Scientist: The target is a PTS EIIB type-3 domain-containing protein from Bacillota, and the sequence here may be just one domain of it. The site is a mostly helical surface with some strand and loop residues, and the binder is a nanobody.

The target sequence is: MLKIILVCNNGMSTAMMAKKMNEKSDGYCYVEAYGDGDFMNYLEGCDLILVGPQIRHEIPRIKKFVDASVPVVSMNPSHYGLMNAKGVIDDVKKIMKERK

The starting nanobody is: EVKLVESGGGLVQPGGSLRLSCAASGGVSSNYDAGWYRQTPGKQRDLVADIYSGGTILYGDSVKGRFTISRDNTKNTVYLQMNSLKPEDTAVYYCARNDNPDDSGFLGYYDYWGQGTQVTVSS

In silico complex, binder last:
């Protein structure tokens, strides 16, 4: 089961997306959502950091908190805007397959 | 190498309008993401508007309905129309550009940034 940390600057939208991803995960992933000031305290066992599209410009800074083997990627803004959790999970599966 | 030059900033009264321009030069691509970001002293840069290579647009929550991002690829220029300006919109505005967008999402940030243009909204 992949551990995903979702980082965003909008706690309500981020928490809702994480909840929907966990509901549609079917055992693939477990998602915890945190703000940009808090996420670094919860990175133990993190397999991937998923960044909200509104803070994708912070990805270089966020990468400094994890090993290079942990992908840090932005969420597709179309999936974010429609709260399309299945689409986000499908994108994560594609990313993880391409890295292996 | 791409250079970005912002223009159009200045002093404006509350309720006023400004139009920012970001002209790109150098080996520019027709397939790019671009955006506008703003920063006040001591704070991180905030998203104002992104326009993705596929045409998707994302606005910061505080500017929705007041600001419009657009682009003219014949001029390699990205615009920000700012209407109904408020004192809280006072900031340095930066344009940003990524000429190698990856639809897989592995690179989700900007390679090129302008020097910034000051926008001041004050009586």
């Amino acid at each position: 089961m992949l551990k995903i940390i979702l980082v965003c600057n909008n706690g309500m939208s981020t928490a809702m997306m994480a909840k929907k991803m966990n509901e549609k995960s079917d055992g693939y992933c477990y998602v915890e959502a945190y703000g940009d000031g808090d996420f670094m305290n919860y990175l133990e066992g993190c397999d991937l950091i998923l960044v909200g599209p509104q803070i994708r410009h912070e990805i270089p800074r966020i990468k400094k908190f994890v090993d290079a083997s942990v992908p840090v990627v932005s969420m597709n803004p179309s999936h974010y805007g429609l709260m399309n959790a299945k689409g986000v999970i499908d994108d994560v599966k594609k990313i993880m397959k391409e890295r292996k | 190498e791409v250079k970005l030059v912002e223009s159009g900033g200045g002093l404006v009264q509350p309720g006023g309008s400004l139009r920012l321009s970001c002209a790109a030069s150098g080996g520019v691509s027709s397939n790019y993401d671009a955006g506008w970001y703003r920063q006040t002293p001591g704070k991180q840069r905030d998203l104002v508007a992104d326009i993705y290579s596929g045409g998707t647009i994302l606005y910061g929550d505080s500017v929705k309905g007041r600001f419009t991002i657009s682009r003219d690829n014949t001029k390699n220029t990205v615009y920000l129309q700012m209407n109904s300006l408020k004192p809280e919109d006072t900031a340095v505005y930066y344009c940003a550009r990524n000429d190698n967008p990856d639809d897989s999402g592995f690179l989700g940030y900007y390679d090129y940034w302008g020097q910034g243009t000051q926008v001041t909204v004050s009586s």

With each chain numbered sequentially, how do the two meet?

Colleague: The nanobody's D33, D50, Y52 and Y110 gather around target R56. Its framework meets target Q54 and H57, CDR2 lies against target P53 and P77, and CDR3 reaches target I59, P60 and I95. Every structure and change in binding here is computed, and none is measured.

Scientist: Each step is compared with the working design, meaning the best so far. What does G108W in CDR3 do?

Colleague: The variant is predicted to bind more weakly. The glycine only grazes target R56, H57, I59 and S74, and with tryptophan the nanobody has no reliable placement. There may be too little room for a ring, so glycine stays.

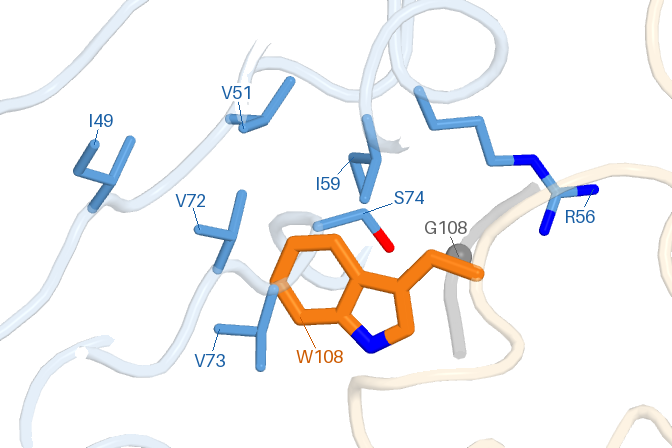
G108W is laid onto the earlier pose near target R56, I59, V73 and S74, with the old residue gray, the new one orange and target residues blue. Only one of the repeated predictions is pictured each time, with dashes for its possible hydrogen bonds; the text follows the consensus of the predictions, so the two can differ.

Scientist: What about G105P, in the same loop?

Colleague: Weaker binding is predicted, and the substitution is dropped. G105 lightly brushes target V73 and S74, while the proline variant gives no dependable pose. Proline restricts the backbone, so it may forbid a shape that glycine allows.

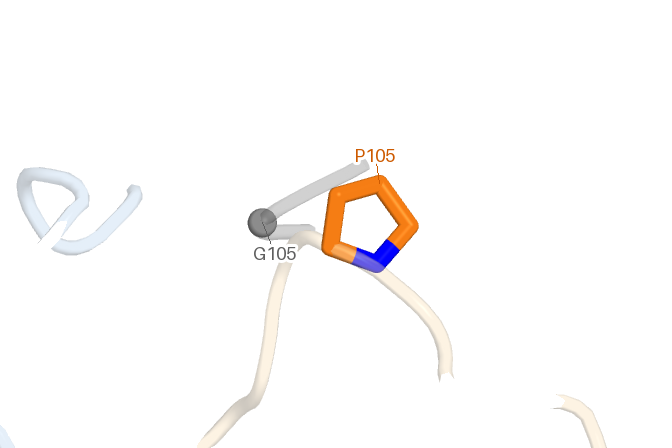
G105P is shown laid onto the earlier pose.

Scientist: And F106L together with L107Y, both in CDR3?

Colleague: That pair is predicted to bind more tightly and enters the working design. F106 rests on target I95, whereas L106 nestles among target L50, V73, D91, V92 and I95, a largely hydrophobic patch. L107 has no consistent contact, but Y107 lies against target R56, M75 and N76 and forms a backbone-to-backbone hydrogen bond with target S74.

Elsewhere, backbone hydrogen bonds appear from binder D103 to target K94 and from binder G108 to target R56. Binder D50 loses its salt bridge to that arginine, binder Y52 stops packing against it, and binder D61 loses a hydrogen bond to target N10. CDR3 seems to seat better, though this step cannot divide the credit between the substitutions.

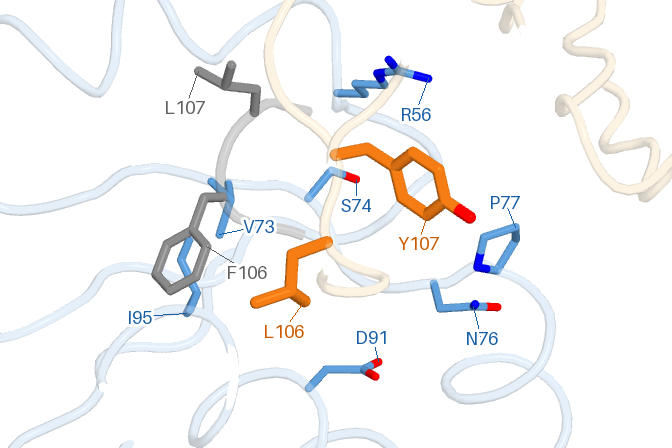
F106L and L107Y are shown near target R56, V73, S74 and I95, with the old binder laid onto the new pose.

Scientist: How does D33Y in CDR1 fare?

Colleague: It is predicted to bind far more weakly, so aspartate stays. D33 lies against target R56 and forms a salt bridge with it. Tyrosine removes the negative charge and adds bulk, either of which could hurt, but the variant has no trustworthy pose to show which.

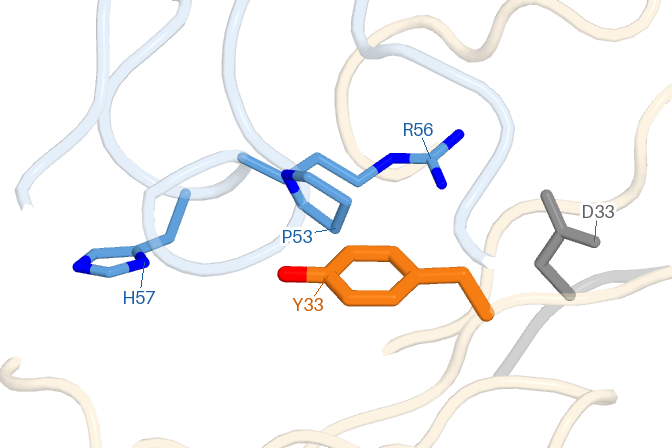
D33Y is shown with target P53, R56 and H57.

Scientist: What happens with N98K, early in CDR3?

Colleague: The nanobody is predicted to bind more tightly, and K98 is carried forward. Both asparagine and lysine make only glancing contact with target R56, so the contacts do not explain the gain.

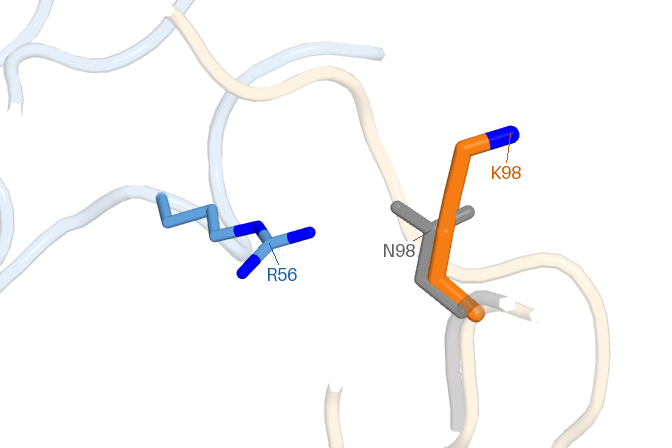
N98K is shown beside target R56.

Scientist: Suppose position 106 returns to phenylalanine, as L106F?

Colleague: Then it is predicted to bind more weakly, and leucine is retained. Phenylalanine keeps leucine's partners and adds target M75 and V88, while binder Y107 gains target P77. Touching more residues need not mean fitting better, and the patch may suit a branched aliphatic side chain more than a flat ring. This step does isolate a benefit of leucine in the working design.

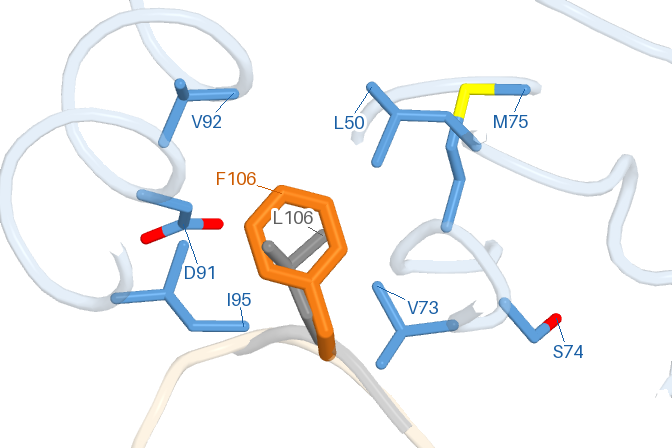
L106F is shown among target L50, V73, M75, V92 and I95.

Scientist: What does G108Y do?

Colleague: Much weaker binding is predicted. Glycine's backbone hydrogen bond to target R56 disappears, and tyrosine merely skims target R56 and I59. Binder D50, Y52 and Y110 gain contacts with the arginine, but binder D33 stops packing against it and binder D103 loses its bonds to target K94. Taken with the tryptophan result, this suggests that a ring here disturbs the loop's seating. Glycine stays.

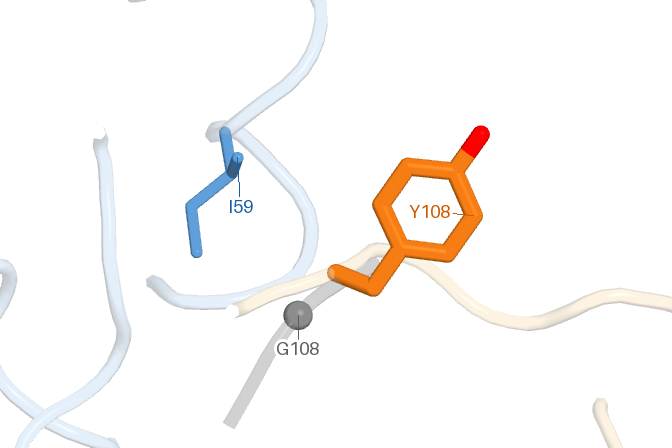
G108Y is shown beside target I59.

Scientist: And G105A?

Colleague: This variant is predicted to bind more weakly and is set aside. Glycine sits at the edge of contact with target S74, M75, N76 and D91, and alanine finds no lasting partner. Binder D103 loses its hydrogen bond and salt bridge to target K94, and binder L106 loses target V92. Even a methyl group appears to shift the neighbouring residues.

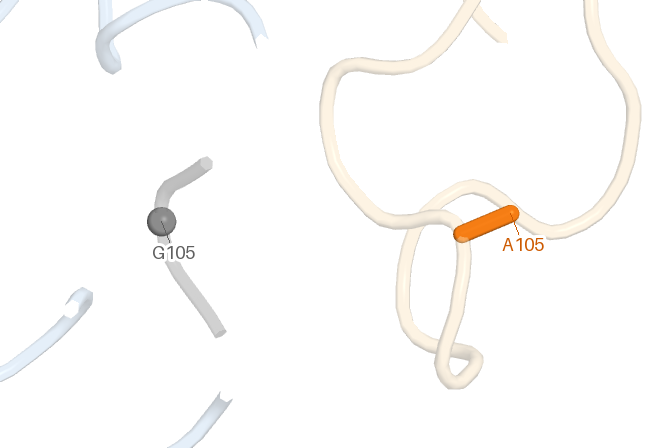
G105A is shown with the old binder laid onto the new pose.

Scientist: What about a charge there, with G105D?

Colleague: It is predicted to bind far more weakly, so the working design is unchanged. Aspartate replaces glycine's light contacts with nothing steady, and binder Y107 comes away from target M75. As with proline and alanine, the loop may miss glycine's backbone freedom, and a negative charge near target D91 could add to the cost.

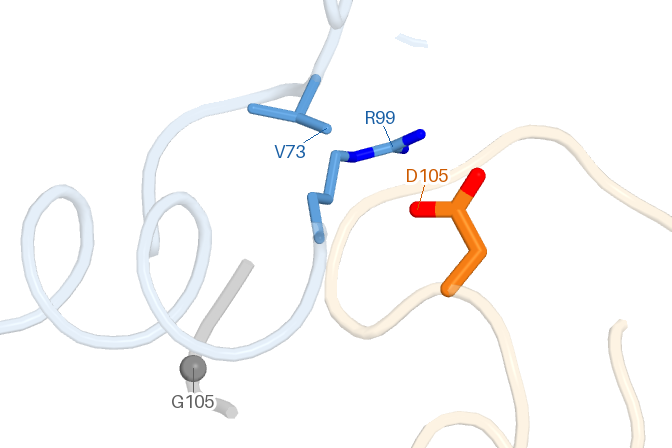
G105D is shown near target V73 and R99, with the old binder laid onto the new pose.

Scientist: How does D103Q, also in CDR3, compare?

Colleague: Predicted binding is about the same, and D103 remains. Glutamine gives up the salt bridge and backbone hydrogen bond to target K94, while binder W113 gains packing against target H57. Either the link to the lysine is worth little, as is common for exposed salt bridges, or the new packing offsets its loss.

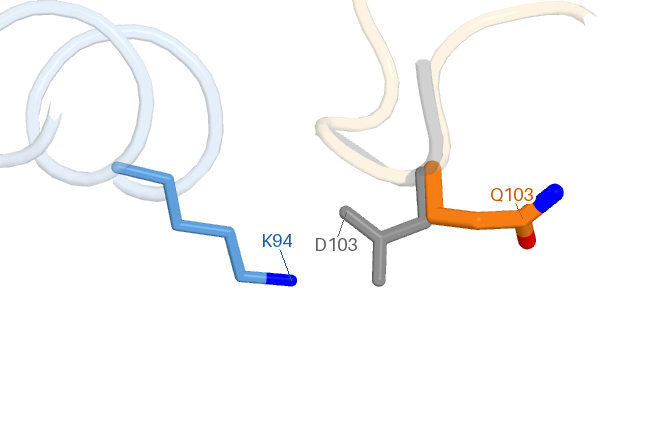
D103Q is shown beside target K94.

Scientist: And Y107F, which removes a hydroxyl?

Colleague: There is essentially no predicted change, so tyrosine stays. Phenylalanine still lies against target R56, M75 and N76. It no longer packs against target S74 but keeps the backbone hydrogen bond to it. The ring and backbone therefore seem to do the work.

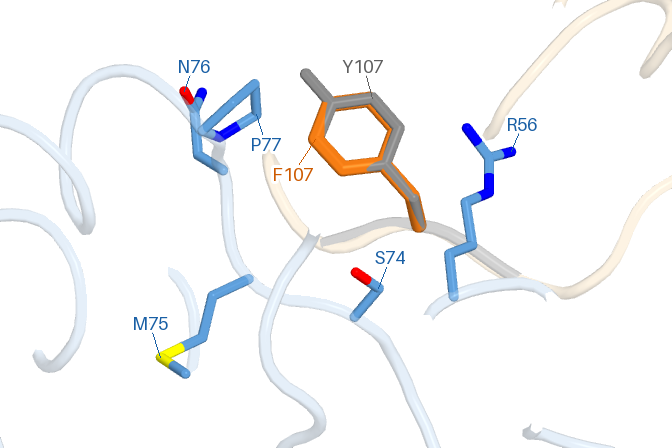
Y107F is shown with target R56, S74, M75, N76 and P77.

Scientist: What comes of combining L106F and Y109F in CDR3?

Colleague: The pair is predicted to bind far more weakly, and neither is kept. In the working design, L106 occupies the hydrophobic patch and Y109 rests on target H57, I59 and P60. The variant cannot be placed with confidence. L106F alone costs less, which hints that Y109F adds to the loss in this combination, but Y109F is not tested by itself.

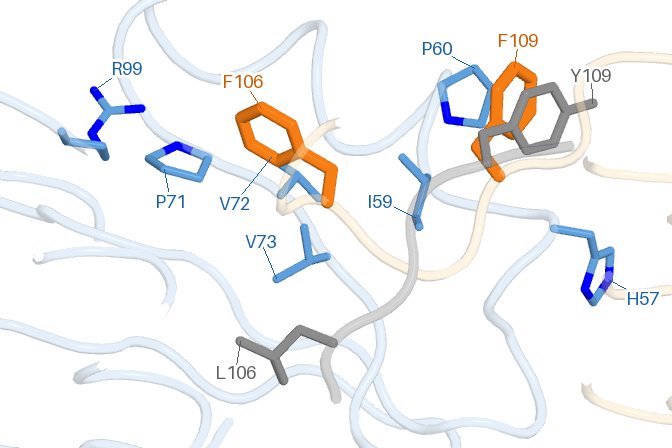
L106F and Y109F are laid onto the earlier pose near target H57, I59, P60 and V73.

Scientist: Over in CDR2, what does L58A do?

Colleague: Binding is predicted to be much weaker, so leucine stays. Binder L58 sits against target P53, and the alanine variant has no reliable pose. A methyl group is probably too short to preserve that hydrophobic contact with the proline ring.

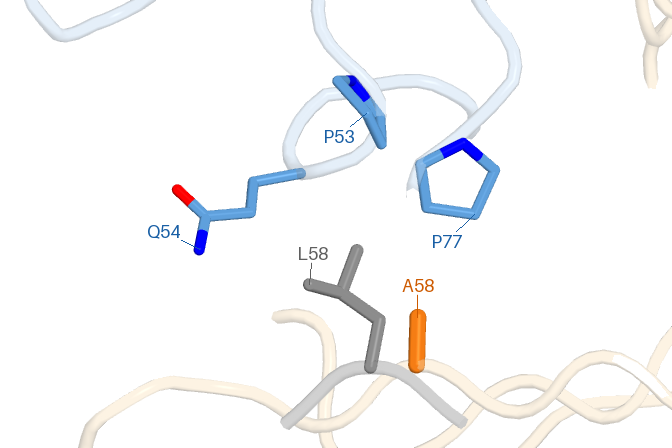
L58A is shown with target P53, Q54 and P77.

Scientist: And G105L, back in CDR3?

Colleague: That variant is predicted to bind far more weakly and is dropped. Of glycine's faint contacts, leucine retains only target S74. Binder Y52 gains contacts with target R56, and binder T56 a hydrogen bond to target S78. However, binder D33 loses its packing against target R56, binder D103 its hydrogen bond to target K94, and binder L106 its contact with target L50. Every replacement tried here fares worse, which points to a loop shape that needs glycine.

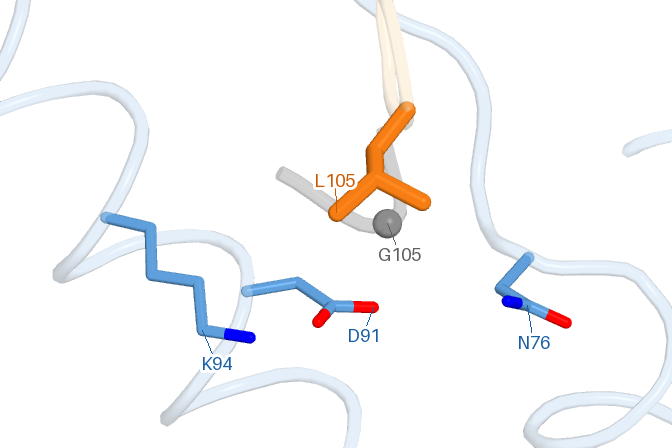
G105L is shown near target N76, D91 and K94.

Scientist: What about T56V in CDR2 along with L106F?

Colleague: Together they are predicted to bind more weakly, and neither is carried forward. Valine rests on target P77 just as threonine does. F106 adds target M75, binder Y107 trades that methionine for target P77, and binder D103 loses its salt bridge. The outcome resembles L106F alone, so valine shows no clear effect of its own.

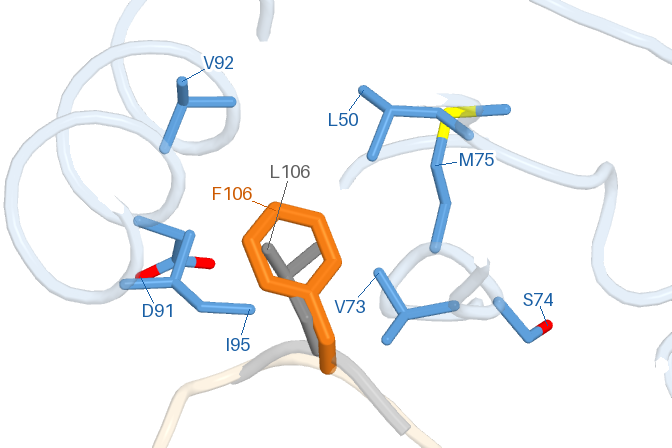
L106F is shown with target L50, V73, M75, D91 and I95.

Scientist: What does tryptophan do at that CDR3 position, as L106W?

Colleague: The variant is predicted to bind far more weakly, and leucine remains. Tryptophan still rests on target V73 and I95 but loses leucine's contacts with target L50, D91 and V92. Binder Y107 also leaves target M75, and the salt bridge from binder D103 to target K94 breaks. Tryptophan is probably too large to settle into the patch, and the cost rises with ring size from phenylalanine to tryptophan.

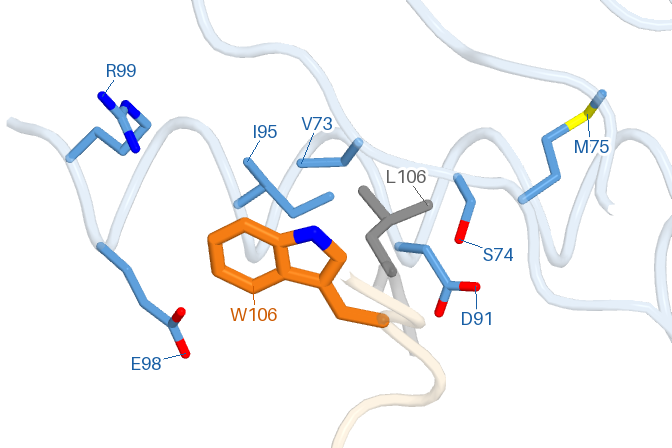
L106W is shown near target V73, M75, D91 and I95.

Scientist: How does Y52D in CDR2 turn out?

Colleague: Weaker binding is predicted, so tyrosine is kept. Y52 lies against target P77, whereas aspartate has no stable partner. Binder D50 regains its salt bridge to target R56, and binder L58 and Y107 pick up target P77, apparently without making up the difference. An aromatic face probably suits that proline better than a short, charged group.

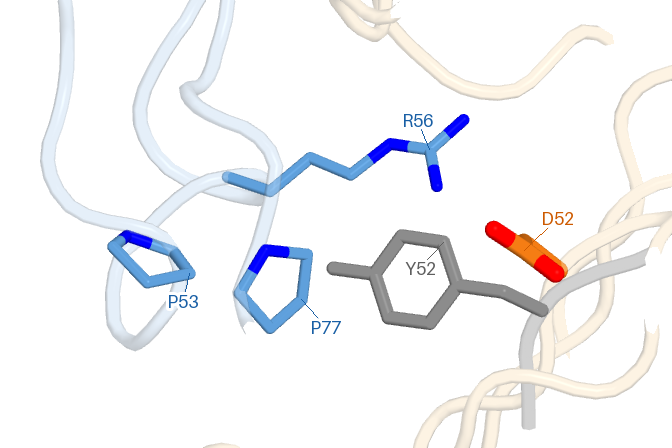
Y52D is shown with target P53, R56 and P77.

Scientist: And Y109P in CDR3?

Colleague: It is predicted to bind more tightly, and P109 joins the working design. Proline keeps tyrosine's contacts with target I59 and P60 and gives up target H57, which binder W113 now lies against. Binder D103 loses its salt bridge to target K94. Proline may hold the loop in a suitable shape while offering a compact hydrophobic surface, though the contacts alone do not establish that.

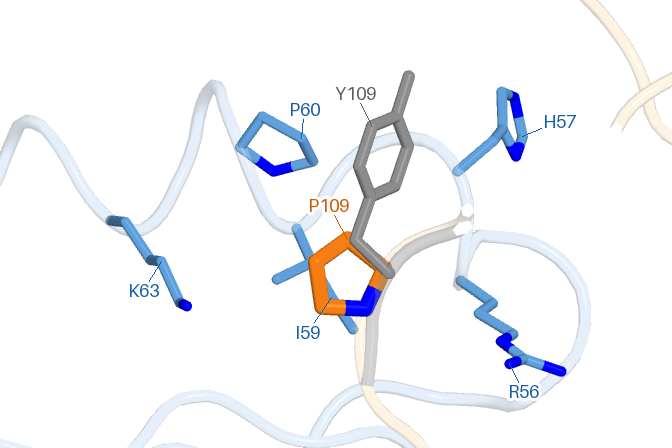
Y109P is shown with target R56, H57, I59, P60 and K63.

Scientist: Which design comes out best overall?

Colleague: The one carrying N98K, F106L, L107Y and Y109P. It is predicted to bind far more tightly than the starting nanobody, and its interface is modelled with moderate confidence.

Its sequence is: EVKLVESGGGLVQPGGSLRLSCAASGGVSSNYDAGWYRQTPGKQRDLVADIYSGGTILYGDSVKGRFTISRDNTKNTVYLQMNSLKPEDTAVYYCARKDNPDDSGLYGPYDYWGQGTQVTVSS

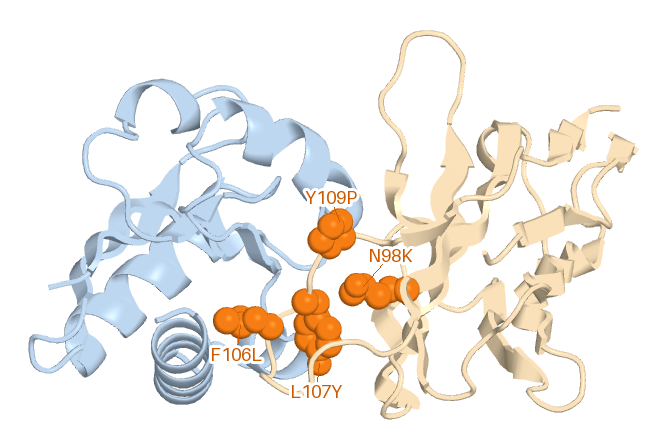
The whole final complex is shown with the target pale blue, the binder pale orange and the side chains that differ from the start as orange spheres.

Scientist: So what does this target want from a binder?

Colleague: The predictions favor a CDR3 with leucine at 106 to fit among target L50, V73, V92 and I95. Beside it, tyrosine or phenylalanine at 107 lies against target R56 and M75 while its backbone pairs with target S74. Glycines at binder 105 and 108 seem to let the loop seat, and proline at 109 suits target I59 and P60. Lysine is preferred to asparagine at binder 98, for no evident reason.

Outside that loop, the predictions favor aspartate at binder 33 opposite target R56, tyrosine at binder 52 against target P77, and leucine at binder 58 against target P53. They argue against replacing either glycine, putting an aromatic ring at binder 106 or 33, shortening binder L58 to alanine, or exchanging the ring of binder Y52 for an acidic group.